# A minibinder on the helices and strand of a bacterial monooxygenase

The surface this binder covered had two parts: a pair of helices, and a polar loop leading into a strand with an exposed tryptophan. It belonged to a bacterial antibiotic biosynthesis monooxygenase, and the binder was a helical miniprotein of 68 residues.

Target sequence: MATMPATQKRPILYAKFTALPGQAETVQELLDDLARQVREEPGNILFITHRETEHADRFFVYEEYADAAAFEAHITASYGAKFNKALGPLIVEDNSQLTWLTRL

Starting binder: SPGVDYEKYMDLNTSQALVLRKEDFLARRAAAGEGTDGLSEAEIAELVIEEFMVFMPELQRRQPERAQ

Folding the sequences together gives this model.
Amino acid sequence: MATMPATQKRPILYAKFTALPGQAETVQELLDDLARQVREEPGNILFITHRETEHADRFFVYEEYADAAAFEAHITASYGAKFNKALGPLIVEDNSQLTWLTRL
Amino acid sequence: SPGVDYEKYMDLNTSQALVLRKEDFLARRAAAGEGTDGLSEAEIAELVIEEFMVFMPELQRRQPERAQ
């Protein structure tokens, strides 16, 4: 098992998911409710939600957190767990698809 | 991630996966006799999240999509 140094890195990522037919408005309602709560997190820096202009069933969320602990708190918060459980049956993917970013 | 049993995670959402990955991380350290002595909660989170950032894309690659 690798042991990492104590330096903190700011987690930056985007999440993507695709609503199943007829589910885009339900997915958006869930995401809107989540966003309100995420933006209250002390360690959330950005949480910016989108639907693709040409494919309104496709969601894109840009996210930024202060540190690893902030991201862990975000993912394990009860409202986040509730969102992920509700989201799964409504989307094409098994769960939201996370892509980690490195700021240049 | 070499050595990871991805089958354990196939039916889990992101939140469930992180919880289980953190439990596994702590158990592996305990079994190795390291524990978390000398690590702050922030340092533990950094190690867990850095592992998770490698683990999660590989899990996503292995998970099937619903019928298209």

The binder's second helix lay against the target's helices, around Glu72, Ile75 and Asn84. Its third helix ran from the target's Ala68, past Trp100, to the loop holding Asp94 and Asn95.

Every structure and every effect on binding here was computed by a predictive model, and none was measured. Each variant was made from the best design so far, the incumbent, and compared with it. Replacements always refer to the binder.

## The two ends of the interface

The first variant carried P64R, late in the third helix, where the proline had only grazed the target's Asp94. In the predictions, it appeared to boost binding greatly. Arg64 formed a hydrogen bond to the target's Gln97. The binder's Gln60 and Gln63 gained hydrogen bonds to the target's loop, while its Glu65 and Arg66 gave up some contacts. The long polar side chain probably helped, and removing a proline may also have relaxed the helix. P64R was carried forward.

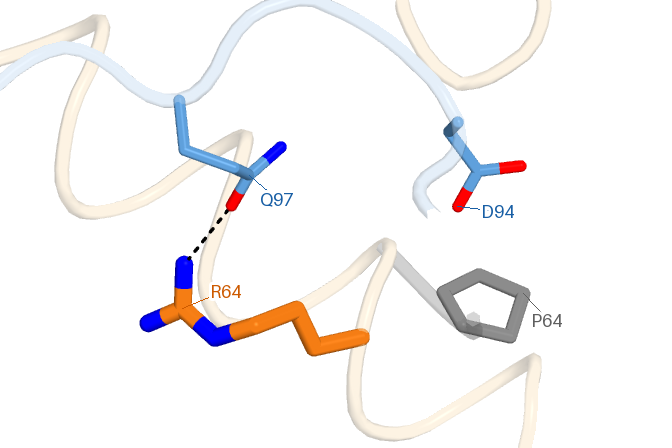
P64R beside the target's Asp94 and Gln97, with the old side chain in gray, the new one in orange and target residues in blue. Throughout, dashed lines are the polar contacts of just the one model drawn; only those that persist from model to model count as bonds in the text.

Next came S15Y with E46I. Ser15 had hydrogen-bonded to the target's Asn84 and Ile75 backbone while touching Ala81, and Glu46 had rested on the target's Ala68. The variant was predicted to associate far less readily than the incumbent. It had no reliable bound position. Tyrosine may have been too bulky for the serine's niche, though either replacement could have been responsible.

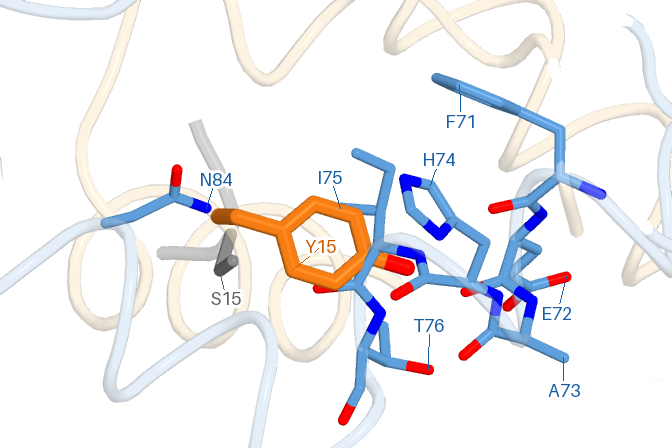
S15Y laid onto the earlier design's pose, near target residues Phe71 to Thr76 and Asn84.

P57A and Q63N both altered the third helix. Pro57 had brushed the target's Trp100, while Gln63 had leaned on the target's Asp94 and hydrogen-bonded to Asn95. Modelled binding was much weaker than the incumbent's. Ala57 made no lasting contact, Asn63 hardly reached Asp94, and the binder's distant Asn13 and Ser15 let go of the target's Asn84. Asparagine, one carbon shorter than glutamine, plausibly fell short of Asn95, but its effect was not isolated.

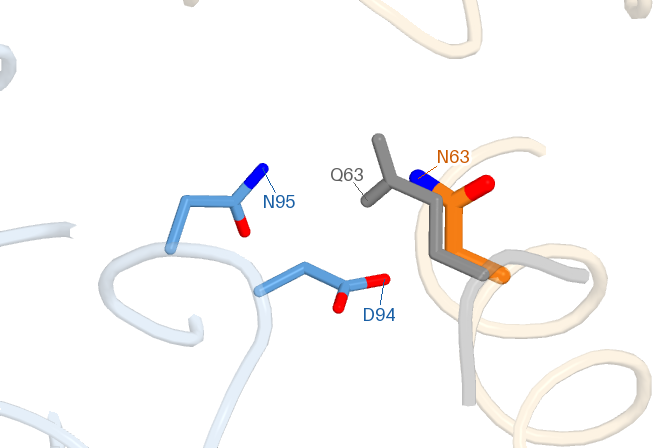
Q63N with the target's Asp94 and Asn95.

A42W and E46H sat early in the same helix, where Ala42 had no regular partner and Glu46 met the target's Ala68. This variant's predicted binding underperformed the incumbent's by a wide margin. The model could not place it with confidence, so no contacts explained the loss. Two added rings may have crowded this edge.

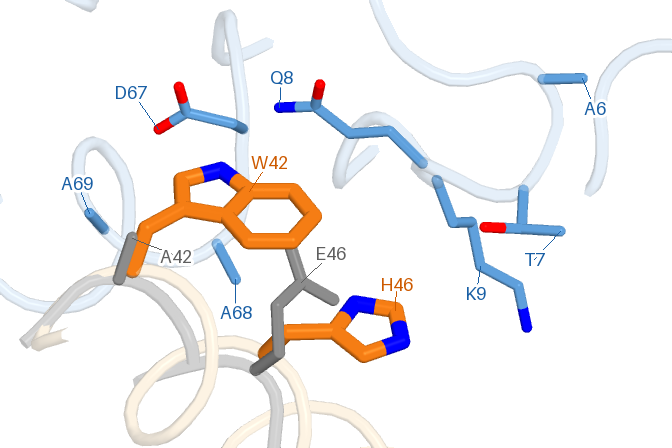
A42W and E46H near target residues Ala6 to Lys9 and Asp67 to Ala69.

Another pair was L12T and S15N. Leu12, in a binder loop, had lightly touched the target's Asn95, and Ser15 had bridged the target's Ile75 and Asn84. Together they worsened computed binding sharply. No dependable complex emerged. Even a polar residue may have been too large at position 15, although Thr12 could have contributed.

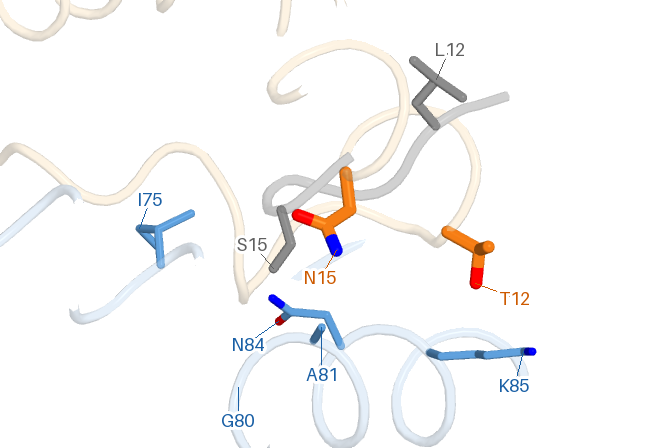
S15N and L12T laid onto the earlier design's pose, with the target's Ile75, Gly80, Ala81, Asn84 and Lys85.

R66E reversed a charge near the binder's C terminus, where the incumbent's Arg66 formed a salt bridge with the target's Asp94. By the model's account, it compromised binding. Glu66 found no steady partner, and the binder's Ser15 slipped off the target's Ala81. The likely cause was that an attraction to the aspartate had become a repulsion.

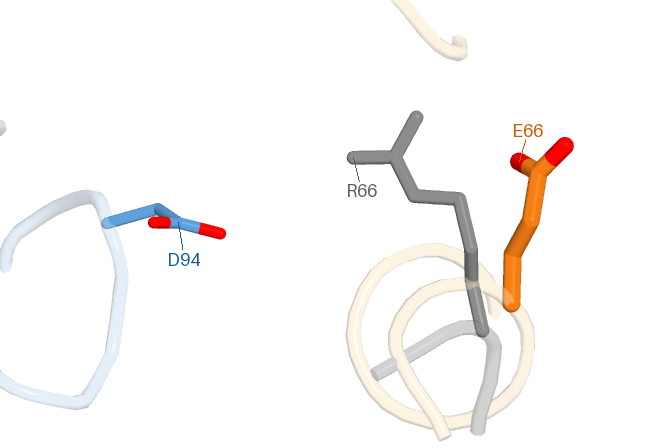
R66E and the target's Asp94.

## Against the target's helices

S15M changed only the serine that hydrogen-bonded to the target's Ile75 backbone and Asn84. This variant was expected to associate much less readily than the incumbent. Met15 lay against the target's His74, Ile75 and Gly80 but made neither hydrogen bond. The binder's Thr14 picked up contacts with the target's loop and strand, while its Leu18, Glu46 and Ile49 lost some helix packing. Like the tyrosine and asparagine variants, this suggested that the site suited a small hydroxyl side chain.

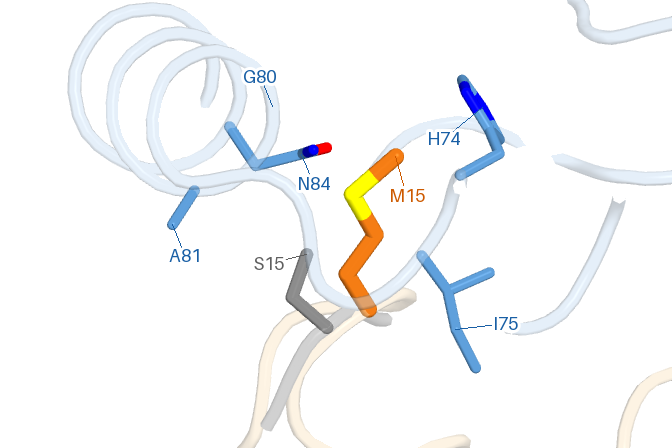
S15M among the target's His74, Ile75, Gly80, Ala81 and Asn84.

N13D came with A45V. Asn13 had touched the target's Asn84, and Ala45 had nestled against the target's Ala68 and Ala69. Predicted binding was far weaker than that of the incumbent. Both new residues kept those partners, and Val45 also reached the target's Glu72, but the binder's Glu46 and Gln63 lost packing contacts. The branched valine may have wedged the helices apart, or the new charge may have been unwelcome.

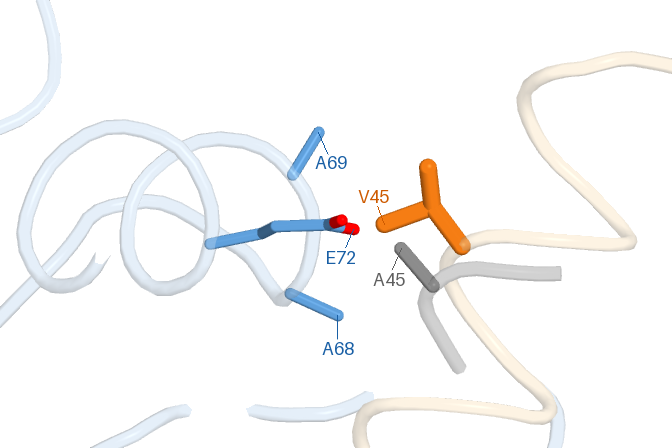
A45V facing the target's Ala68, Ala69 and Glu72.

E46G removed the side chain that had rested on the target's Ala68. In computed binding, the variant fell behind the incumbent. Gly46 scarcely met Ala68, and the binder's Ser15 lost touch with the target's Ala81. Glycine probably cost both packing and helix stability.

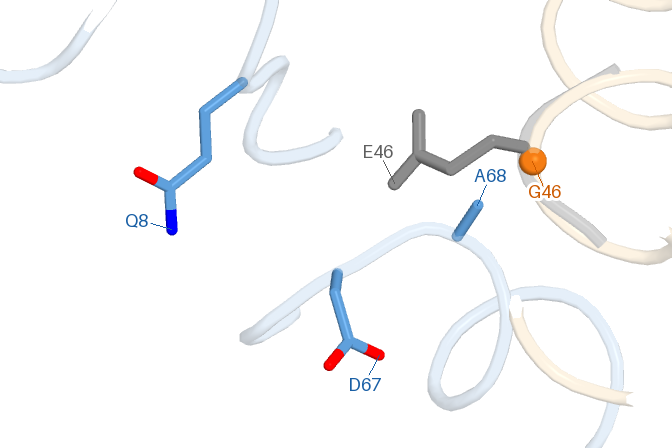
E46G with the target's Gln8, Asp67 and Ala68.

A45R and M53Y enlarged two residues, the alanine facing the target's Ala68 and Ala69 and the methionine lying on its Trp100. The pair greatly worsened predicted binding. The bound arrangement was too uncertain to read. Arginine seemed a difficult fit where the helices approached so closely, but the tyrosine could not be ruled out.

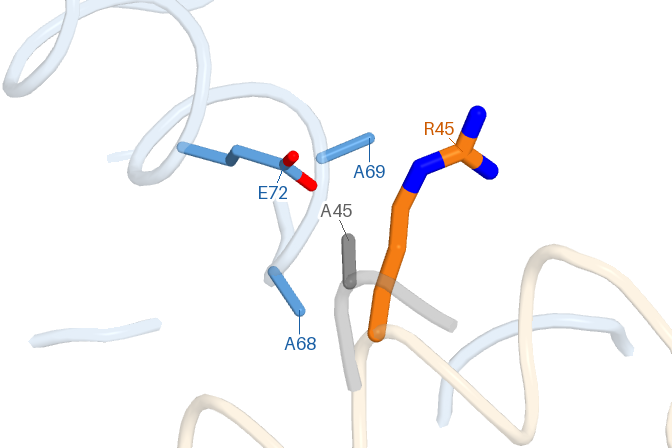
A45R beside the target's Ala68, Ala69 and Glu72.

L18G took away the second-helix leucine that had pressed against the target's Glu72 and Ile75. In the model, it appeared to compromise binding severely. The binder no longer settled convincingly on the target. Glycine presumably left Ile75 without its hydrophobic cover and loosened the binder's helix as well.

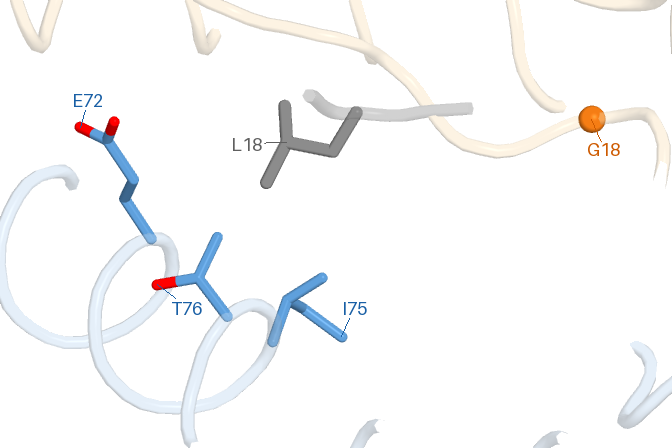
L18G laid onto the earlier design's pose, with the target's Glu72, Ile75 and Thr76.

## Along the strand and its loop

M53K put a charged residue in place of the methionine on the target's Trp100. The variant was predicted to associate about as readily as the incumbent. Lys53 still lay on the ring, probably because its hydrocarbon stem could stand in for methionine. Other contacts shifted both ways: the binder's Ile49 gained the target's Pro11 and Trp100 but lost Glu72, for example. The incumbent kept Met53.

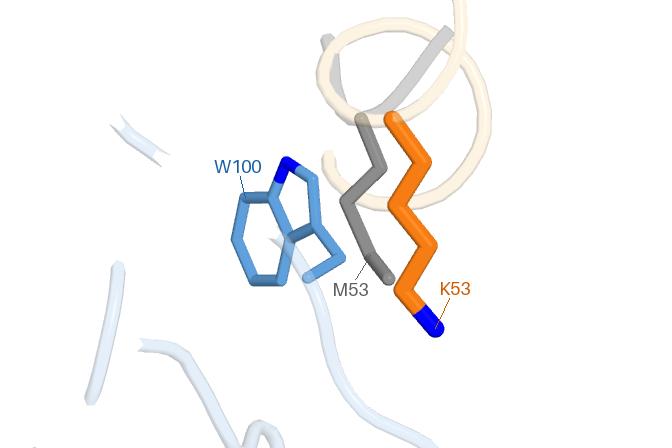
M53K against the target's Trp100.

E43M was paired with Q60Y. Glu43 had made no consistent contact, whereas Gln60 had hydrogen-bonded to the target's Asn95 and the backbone of Ser96 and Leu98, while lying against Gln97. Modelled binding was much weaker than the incumbent's. Met43 also stayed clear of the target. Tyr60 touched Gln97 and Leu98 but kept only the hydrogen bond to Ser96, and the binder's Asn13 and Ser15 lost contacts too. A ring probably could not replace an amide that both donates and accepts hydrogen bonds, though Q60Y was not tested alone.

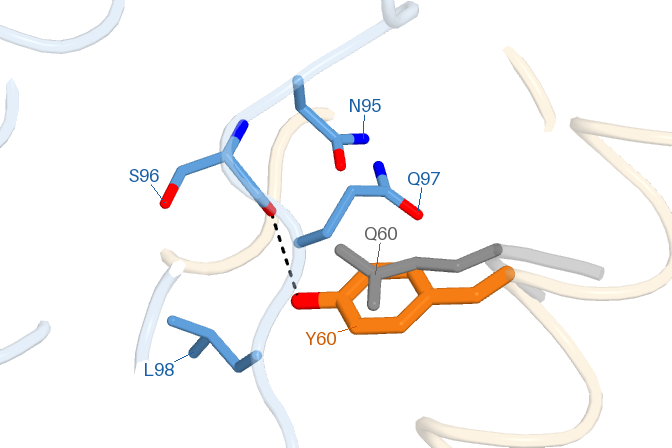
Q60Y with the target's Asn95, Ser96, Gln97 and Leu98.

Q63L replaced the glutamine that had touched the target's Asp94 and hydrogen-bonded to Asn95. Its predicted binding fell far short of the incumbent's. There was no trustworthy structure to inspect, but leucine's side chain cannot form hydrogen bonds. Together with the asparagine variant, this hinted that the position needed both polarity and reach.

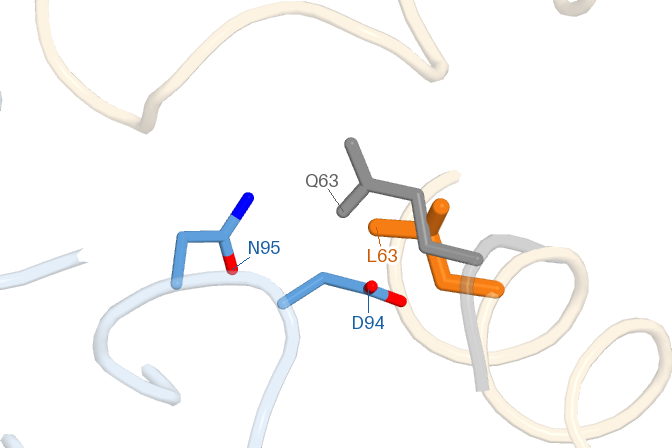
Q63L near the target's Asp94 and Asn95.

## Around the target's Glu72

K22Y and Q63M changed the lysine that formed a salt bridge with the target's Glu72 and the glutamine that bonded to its Asn95. The combination worsened computed binding by a large amount. The model was unsure where the binder sat. Losing either polar link could have accounted for the result.

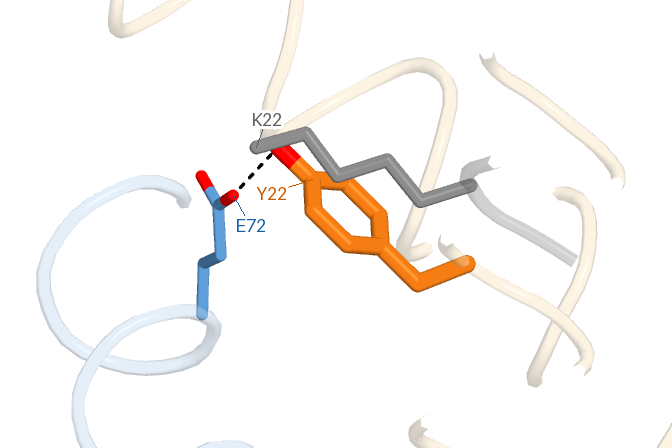
K22Y and the target's Glu72.

T14P and L18Y both fell in the second helix, where Thr14 had touched the target's Ile75 and Leu18 had covered its Glu72 and Ile75. In the predictions, the pair appeared to boost binding. Tyr18 kept the leucine's partners, extended to the target's Thr76 and hydrogen-bonded to Glu72. Pro14 settled against the target's Asn95 and Leu98. Elsewhere, the binder's Phe52 gained contact with the target's Trp100, while its Gln63 left the target's Asp94. Tyrosine plausibly added a polar link while preserving the cover that glycine had removed, and proline is often tolerated at the start of a helix. Neither could be credited alone, and both were carried forward.

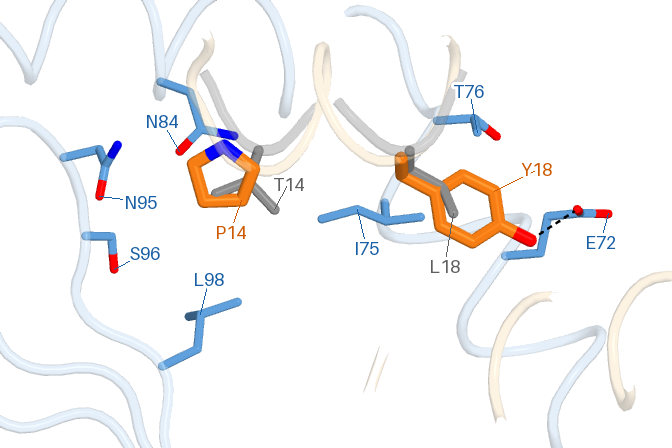
L18Y and T14P with the target's Glu72, Ile75, Thr76, Asn84, Asn95, Ser96 and Leu98.

## The whole interface

The best design of the series combined T14P, L18Y and P64R. It was predicted to bind far better than the start, with a confidently modelled interface.

Final binder: SPGVDYEKYMDLNPSQAYVLRKEDFLARRAAAGEGTDGLSEAEIAELVIEEFMVFMPELQRRQRERAQ

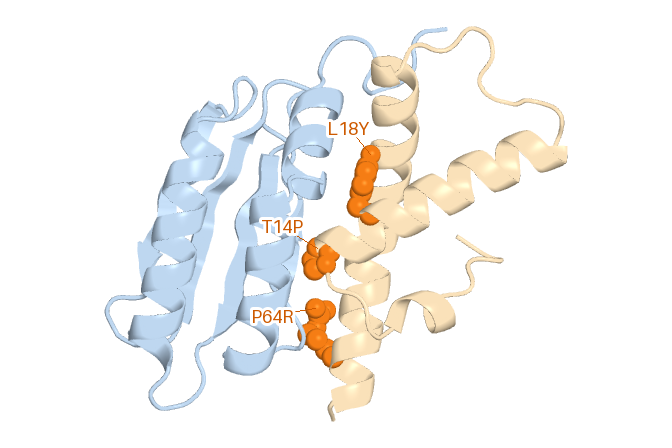
The final complex, with the target in pale blue, the binder in pale orange and the side chains that differ from the start as orange spheres.

Against the target's helices, the predictions favored a binder with a small hydrogen-bonding serine at 15, a substantial side chain at 18 (best as tyrosine alongside Pro14) and a positive Lys22 opposite the target's Glu72. The binder's compact Ala45, with Glu46 and Ile49, covered the target's Ala68. Its Phe52, Met53 and Pro57 gave the target's Trp100 a nonpolar surface, with lysine serving about equally well at 53.

Along the loop and strand, they favored long polar side chains on the binder: glutamines at 60 and 63, Arg64 for the target's Gln97 and Arg66 for its Asp94. They disfavored larger residues at binder position 15, glycine at 18 or 46, a hydrophobic residue at 63 and a negative charge at 66. Extra bulk at 45 and a ring at 60 also looked worth avoiding, although that evidence came only from paired replacements.